Editing a minibinder against a GreA/GreB C-terminal domain protein

The target was the transcription elongation factor GreA/GreB C-terminal domain-containing protein from Flavobacteriales.

Target sequence: MKNLKPIILLSEYQELRDLIKRNPNESKQLSEELDRAIVIKEEELNKKIIRVGSEVEFEVVKTKTKMKIQLVLPEESNLKAQKVSIFAPLGTALIGFSENDEVEWDMPGGKMLLKILKVSNEHLEI

Starting minibinder: GREREREREEEREREREREMFSGGEFDEETIEFIRQRVLKLLLEAHPDNARYIKRNPRRLASQYIVLLILMAKNQPKKGMNVEGILALSEELFQ

Computed backbone of the complex, before any changes:
């Protein structure tokens, strides 16, 4: 059960909806996540919110295993370089959450809890 | 008919899954082997959820493989090979 809602900047919410419209078969999970999102304006933006382009360090709570990825657009996906698409279930589970959040990744075999350790957005223009 | 439609949907799903792992450390047959082993571990670990798991077994297993590959990159002692991935999956499901 997911009670925590993703927080998405209005301009990026609009861009993501356009992307979903162009890629309906690949974006079903992302569309569902955006349906529950809290949409904010730029003056409300927190530098620790995970967005497209964010570098994210997180851990699987059960195993304490730490990982680092960059959340990217689908065409930039490269698992070998640890670049994970926003259309991928892991990317969809992370977008819109913040440093220190524990997010649920709802898997059919059970819940997986991810603890967000660090979000790096300094390379993003806003 | 319906059999042809299901076969086309399965082909589209497999194409999406191939793209997910394209250019990575493992070829298609190796990913399929890992997928079958991960699915087996999932069903053994969560027998009460077997019906839910069997609704989209390939997609679920593929989601775990992405995570396992990321874990392996951040735990070099396990190695980026089939044995390392499966050892991580056992760790994850215990």
């Amino acid at each position: 059960m997911k009670n925590l809602k993703p927080i998405i900047l209005l301009s990026e919410y609009q861009e993501l909806r356009d992307l979903i419209k162009r890629n309906p078969n690949e974006s079903k999970q992302l569309s569902e996540e955006l349906d529950r999102a809290i949409v904010i304006k730029e003056e409300e933006l927190n530098k620790k919110i995970i967005r497209v382009g964010s570098e994210v360090e997180f851990e699987v709570v059960k195993t304490k295993t730490k990982m680092k990825i960059q959340l990217v657009l689908p065409e930039e996906s490269n698992l070998k370089a640890q670049k994970v698409s926003i259309f991928a279930p892991l990317g969809t589970a992370l977008i819109g959450f913040s440093e220190n959040d524990e997010v649920e990744w709802d898997m059919p075999g059970g819940k997986m809890l991810l603890k967000i350790l660090k979000v790096s957005n300094e390379h993003l223009e806003i | 008919g319906r059999e042809r439609e299901r076969e086309r949907e399965e082909e589209r799903e497999r194409e999406r899954e191939r793209e997910m792992f394209s250019g990575g450390e493992f070829d298609e047959e190796t990913i399929e082997f890992i997928r079958q082993r991960v699915l087996k571990l999932l069903l053994e670990a969560h027998p009460d959820n077997a019906r839910y798991i069997k609704r989209n077994p390939r997609r679920l297993a593929s989601q775990y493989i992405v995570l396992l590959i990321l874990m392996a990159k951040n735990q070099p002692k396990k190695g980026m090979n089939v044995e390392g991935i499966l050892a991580l999956s056992e760790e994850l499901f215990q």

All structures and binding effects here were predicted by computer, and none was measured at the bench.

1. The first candidate changed E to D at binder position 25, a loop residue that grazed target K80. The predicted binding outcome, against the starting design, was a gain, making this the incumbent. D25 kept the charge on a shorter side chain and still only grazed K80. Binder L42 and Y64 now packed against target P108, which may have mattered more than the local contact.

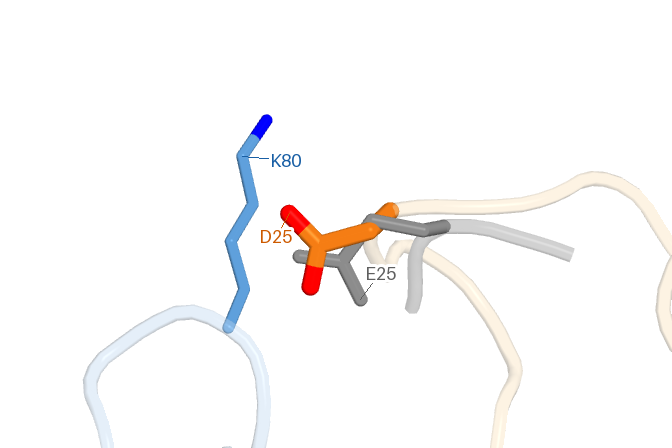
E to D at position 25 beside target K80, with the old side chain gray, the new one orange and the target blue. The close-ups each come from a single predicted structure, whose polar contacts are dashed; a bond that most other predictions lack is treated as absent in the text.

2. This candidate paired L to V at position 67 with I to F at position 69, both in binder helix 4. L67 had nestled among target V60, M67, W105 and M112, while I69 touched target L79. With these edits, predicted binding appeared greatly diminished, and the incumbent stayed. No reliable pose emerged. Valine may have underfilled the hydrophobic patch, or phenylalanine crowded L79.

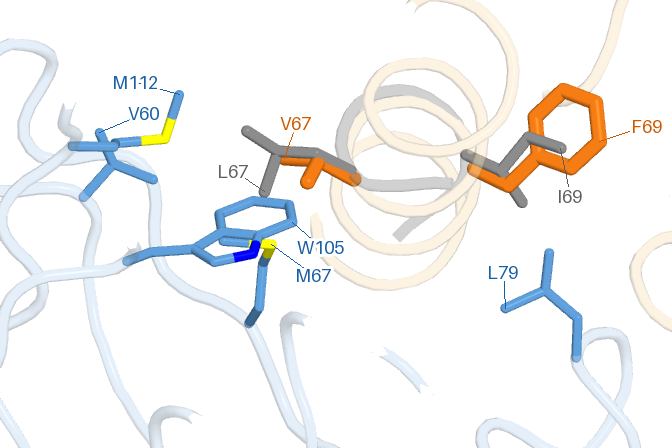
L to V at 67 and I to F at 69, with target V60, M67, L79, W105 and M112.

3. The edits were R to E at position 16 and N to Q at position 49. Binder R16, in helix 1, had no stable contact, while loop residue N49 hydrogen-bonded to the backbone of target P108. The computed binding call was about unchanged, so neither edit was kept. E16 sat near the like charge of target E26, and Q49 merely brushed target P108, G109 and G110. The hydrogen bond was apparently dispensable here.

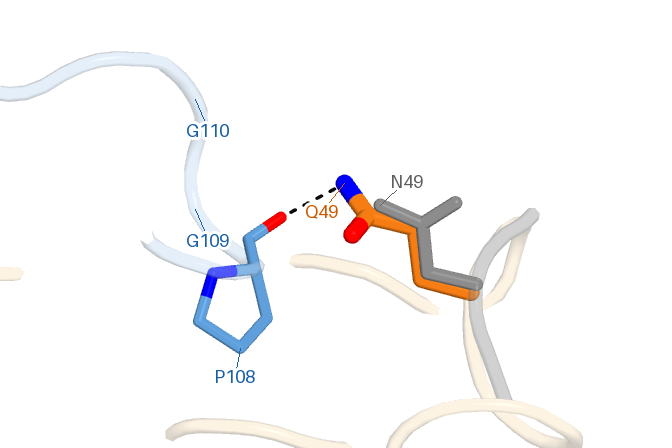
N to Q at 49, with target P108, G109 and G110.

4. This candidate changed M to F at position 71, where binder helix 4 rested on target strand residues T65 and M67. Compared with the incumbent, the predicted result was a loss, and the edit was dropped. The model could not place the binder confidently. A flexible methionine can probably mold to this surface in a way a rigid ring cannot.

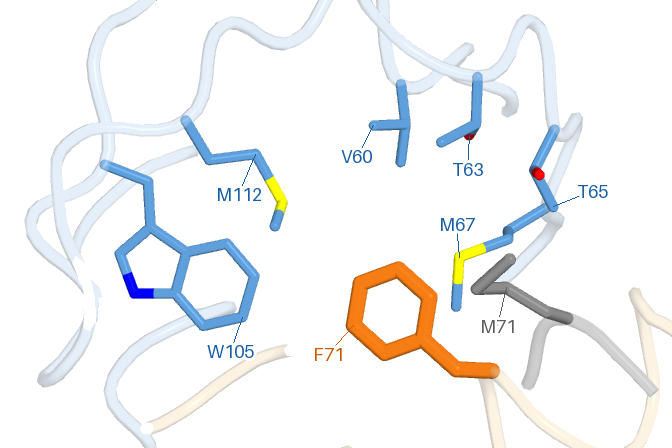
M to F at 71, with target V60, T63, T65, M67, W105 and M112.

5. The edit was N to H at position 56, a binder loop residue without lasting target contact. With histidine there, predicted binding appeared enhanced, and this became the incumbent. H56 made no lasting contact either, while binder Y52 left target P108 and binder L67 left target V60. These contacts did not explain the gain.

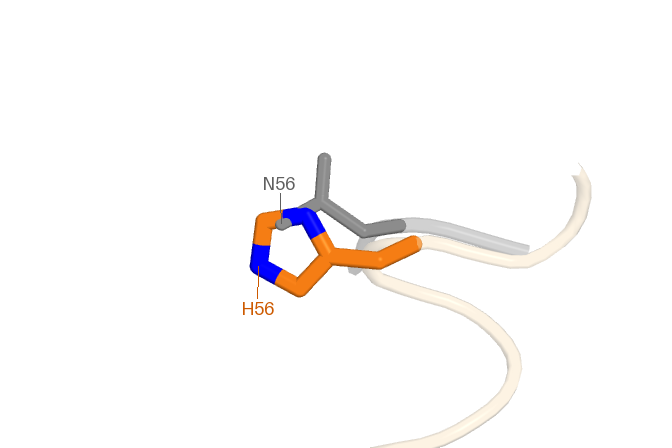
N to H at 56, with no target residue near enough to draw.

6. Helix 4 received L to V at position 60, Y to R at position 64 and K to S at position 73. Binder L60 had touched target P108, and Y64 had covered target M107 and P108 while hydrogen-bonding to the G109 backbone. Binder K73 had lain against target K80 and Q82, bonding to the K80 backbone. Binding was predicted to weaken, so the incumbent stood. V60 kept its P108 contact, R64 touched M107 and bonded to the P108 backbone, and S73 had only a backbone hydrogen bond with Q82. Losing the aromatic ring or lysine's long reach could have hurt, though neither was tested alone.

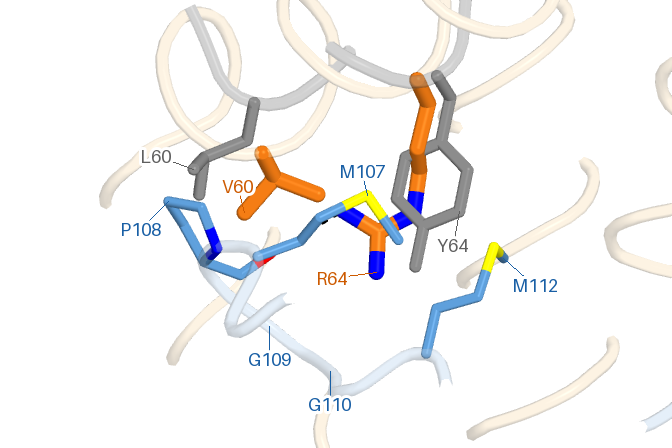
Y to R at 64 and L to V at 60, with target M107, P108, G109, G110 and M112.

7. This candidate combined F to Y at position 21 with G to F at position 23. Binder F21, in helix 1, had leaned on target L79, and loop residue G23 had skimmed target K80. The modelled outcome against the incumbent was a loss, and both were discarded. F23 took over L79, Y21 lay against target A88 and P89, and binder M71 lost target M67. The added ring may have shifted the binder at the expense of helix 4 packing.

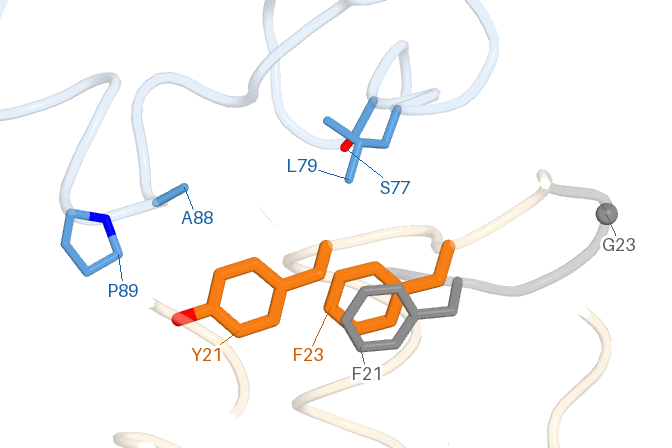
F to Y at 21 and G to F at 23, with target S77, L79, A88 and P89 and the old binder overlaid on the new pose.

8. Here R to E at position 16 came with G to N at position 84. In the incumbent, binder R16 touched target E26, while G84 in helix 5 had no regular partner. With this pair, predicted binding appeared enhanced, and both were carried forward. Neither new residue held a target contact, though binder L67 regained target V60. Replacing a flexible glycine might have steadied the helix, but the credit could not be assigned.

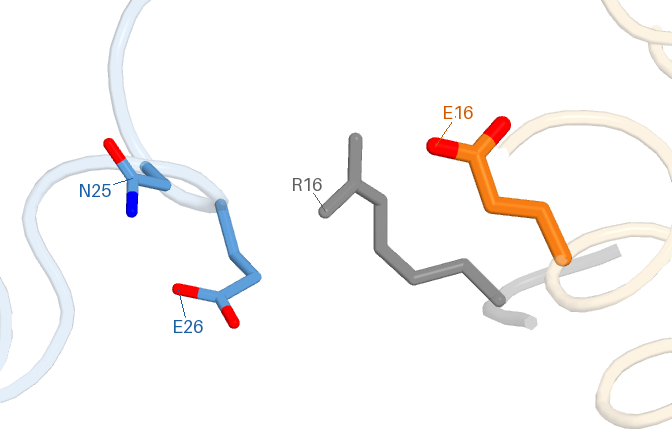
R to E at 16, with target N25 and E26.

9. The edits were L to F at position 70, M to Y at position 71 and F to I at position 93. In helix 4, binder L70 had contacted target M67, I69, L79 and Q82, and M71 had contacted target T65 and M67. Binder F93, in helix 5, only brushed target K62. The computed call was much weaker binding, and the incumbent remained. There was no trustworthy pose. As in candidate 4, a ring at 71 may have fitted poorly, though the other edits could have contributed.

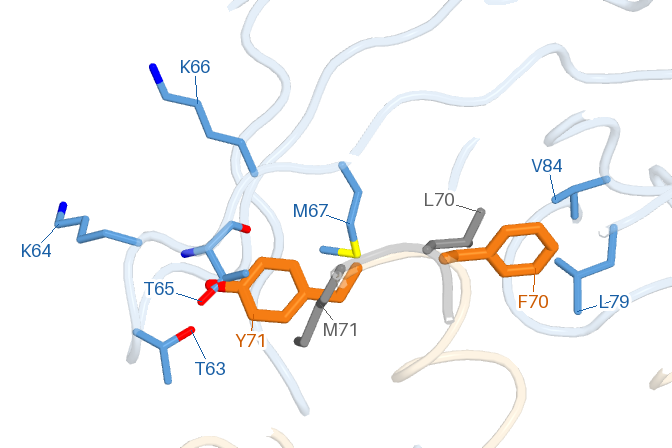
L to F at 70 and M to Y at 71, overlaid on the earlier design's pose, with target T63, K64, T65, K66, M67, L79 and V84.

10. This candidate changed V to F at position 66, where binder helix 4 met target L79. The predicted outcome was a large loss relative to the incumbent, which was retained. F66 reached target V84 as well as L79, but binder Q63 lost target P89, binder L67 lost target V60, and binder Y64 switched its hydrogen bond from the target G109 backbone to that of P108. The ring probably wedged the helix out of position.

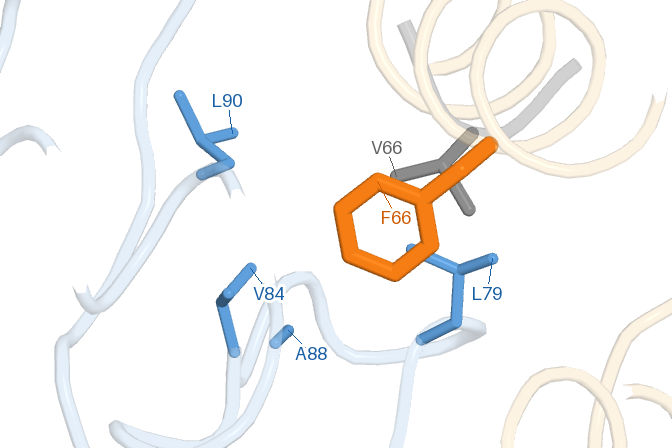
V to F at 66, with target L79, V84, A88 and L90.

11. The edit was E to N at position 15, in binder helix 1 and without persistent target contact. With it, predicted binding appeared essentially unaffected, and the incumbent stayed. N15 found no partner either, suggesting that this charge mattered little to the interface.

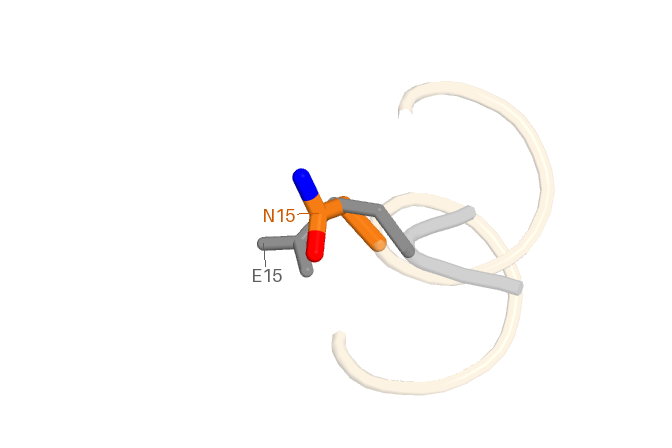
E to N at 15, with no target residue within drawing range.

12. Helix 4 received Q to Y at position 63 and I to M at position 65. Binder Q63 had rested on target P89, while I65 had no consistent contact. The modelled call was weaker binding than the incumbent's, so neither was adopted. Y63 still met P89 and M65 stayed off the target, but binder L42 and Y64 lost target P108, and Y64 lost its bond to the target G109 backbone. Either edit may have disturbed the neighboring grip on that loop.

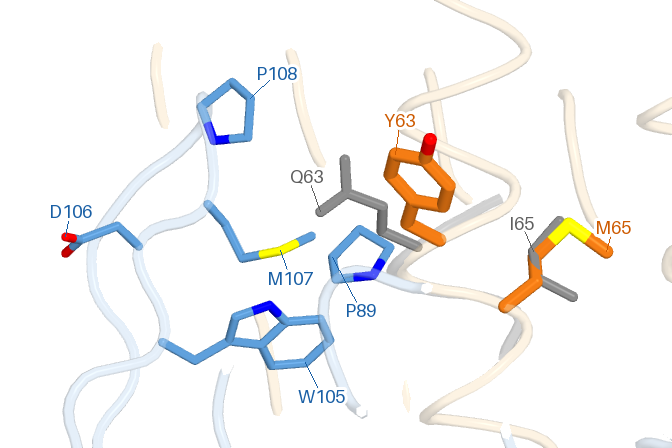
Q to Y at 63 and I to M at 65, with target P89, W105, D106, M107 and P108.

13. This candidate changed L to Y at position 67, the binder residue seated among target V60, M67, W105 and M112. Against the incumbent, the predicted result was a large loss, and leucine stayed. No dependable pose was found. Tyrosine likely brought too much bulk, plus a hydroxyl, into a nonpolar site. Together with candidate 2, this suggested a close fit to leucine's shape.

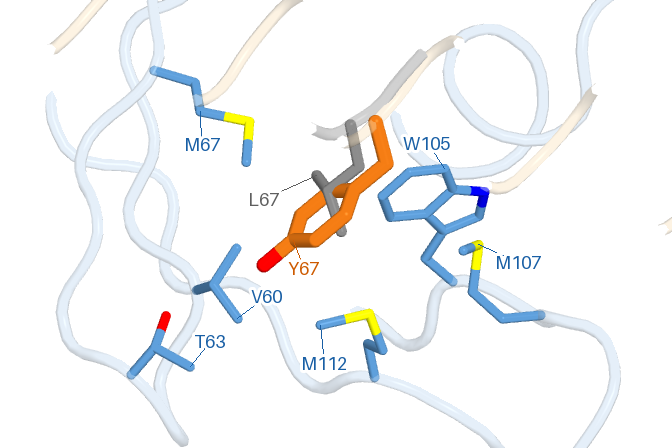
L to Y at 67, with target V60, T63, M67, W105, M107 and M112.

14. The edit was L to F at position 60, where binder helix 4 touched target P108. With phenylalanine, predicted binding appeared about the same, and the incumbent was kept. F60 still lay against P108, while binder L67 lost target V60. This spot beside a target loop evidently had room for a ring.

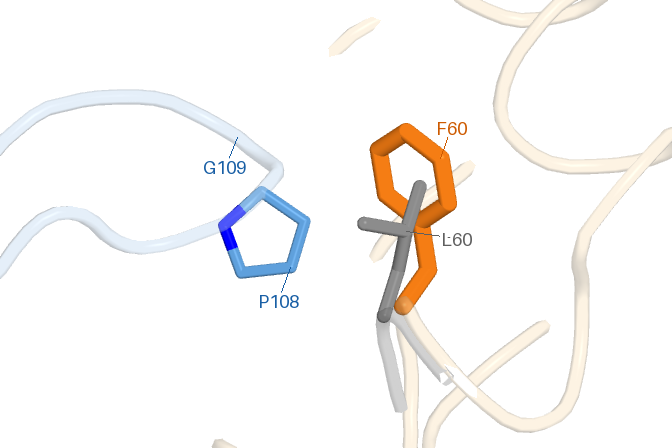
L to F at 60, with target P108 and G109.

15. This candidate changed L to Q at position 92 in helix 5. Binder L92 had packed against target M112 and hydrogen-bonded through its backbone to target K62. Binding was computed to be far weaker than the incumbent's, and the edit was dropped. Q92 only grazed target K62, T63 and M112, and binder L67 lost target V60. A polar amide was probably a poor match for the edge of the hydrophobic patch.

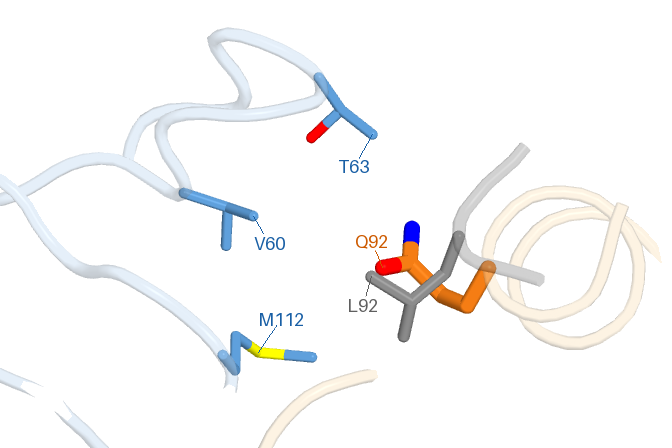
L to Q at 92, with target V60, T63 and M112.

16. The edits were H to Y at position 46, L to W at position 60 and L to V at position 92. Binder loop residue H46 had touched target G109 and bonded to its backbone, L60 had met target P108, and L92 had engaged target K62 and M112. The predicted outcome against the incumbent was a gain, and all were kept. Y46 lay on G109 without the bond, W60 spanned P108 and G109, and V92 just brushed K62. Target W105 gained a hydrogen bond from binder Q63 and packing from binder V66. Broad rings may suit the flat proline-glycine surface, though no edit was isolated. Valine lost leucine's contacts much as glutamine had, so staying nonpolar may have mattered more at 92.

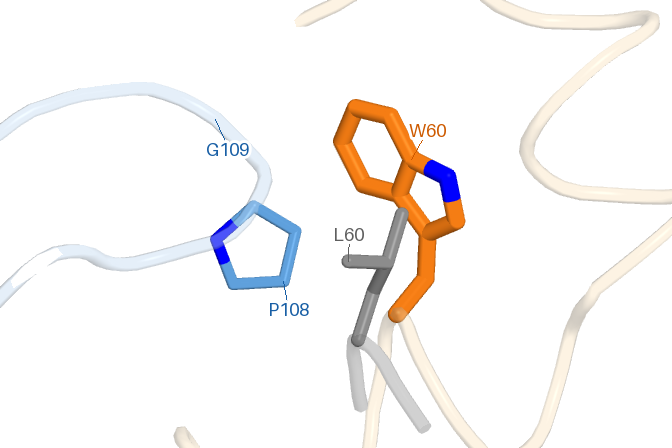
L to W at 60, with target P108 and G109.

Candidate 16 was the best overall, with a confidently modelled interface and predicted binding far better than the start. It carried E at 16, D at 25, Y at 46, H at 56, W at 60, N at 84 and V at 92.

Final sequence: GREREREREEEREREEEREMFSGGDFDEETIEFIRQRVLKLLLEAYPDNARYIKRHPRRWASQYIVLLILMAKNQPKKGMNVENILALSEEVFQ

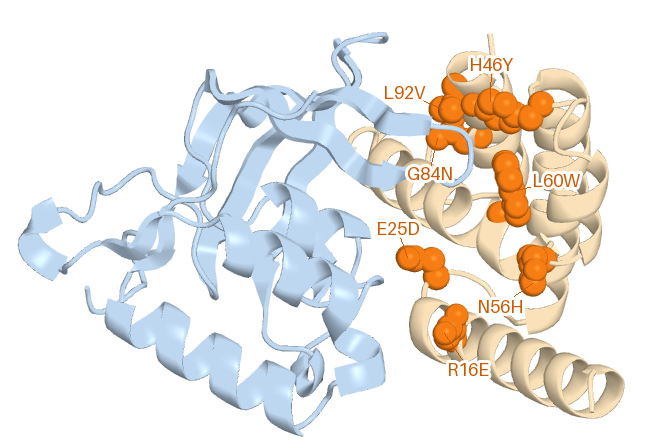
The final complex, with the target pale blue, the binder pale orange and side chains differing from the start as orange spheres.

The predictions favored a binder whose helix 4 laid aliphatic side chains across the target's hydrophobic surface: L67 against target M67, W105 and M112, L70 and M71 against target M67, and V66 and I69 against target L79, joined there by binder F21. Around that core, the best design used binder Q63 to hydrogen-bond with target W105, and binder K73 and N74 to reach the backbones of target K80 and K66.

Aromatics were best accommodated at binder positions 46, 60 and 64, over the target's P108 and G109 loop. A short acid was favored at 25, near target K80, and a nonpolar residue at 92. The clearest things to avoid were rings at 66, 67 or 71 and glutamine at 92, each predicted to weaken binding on its own.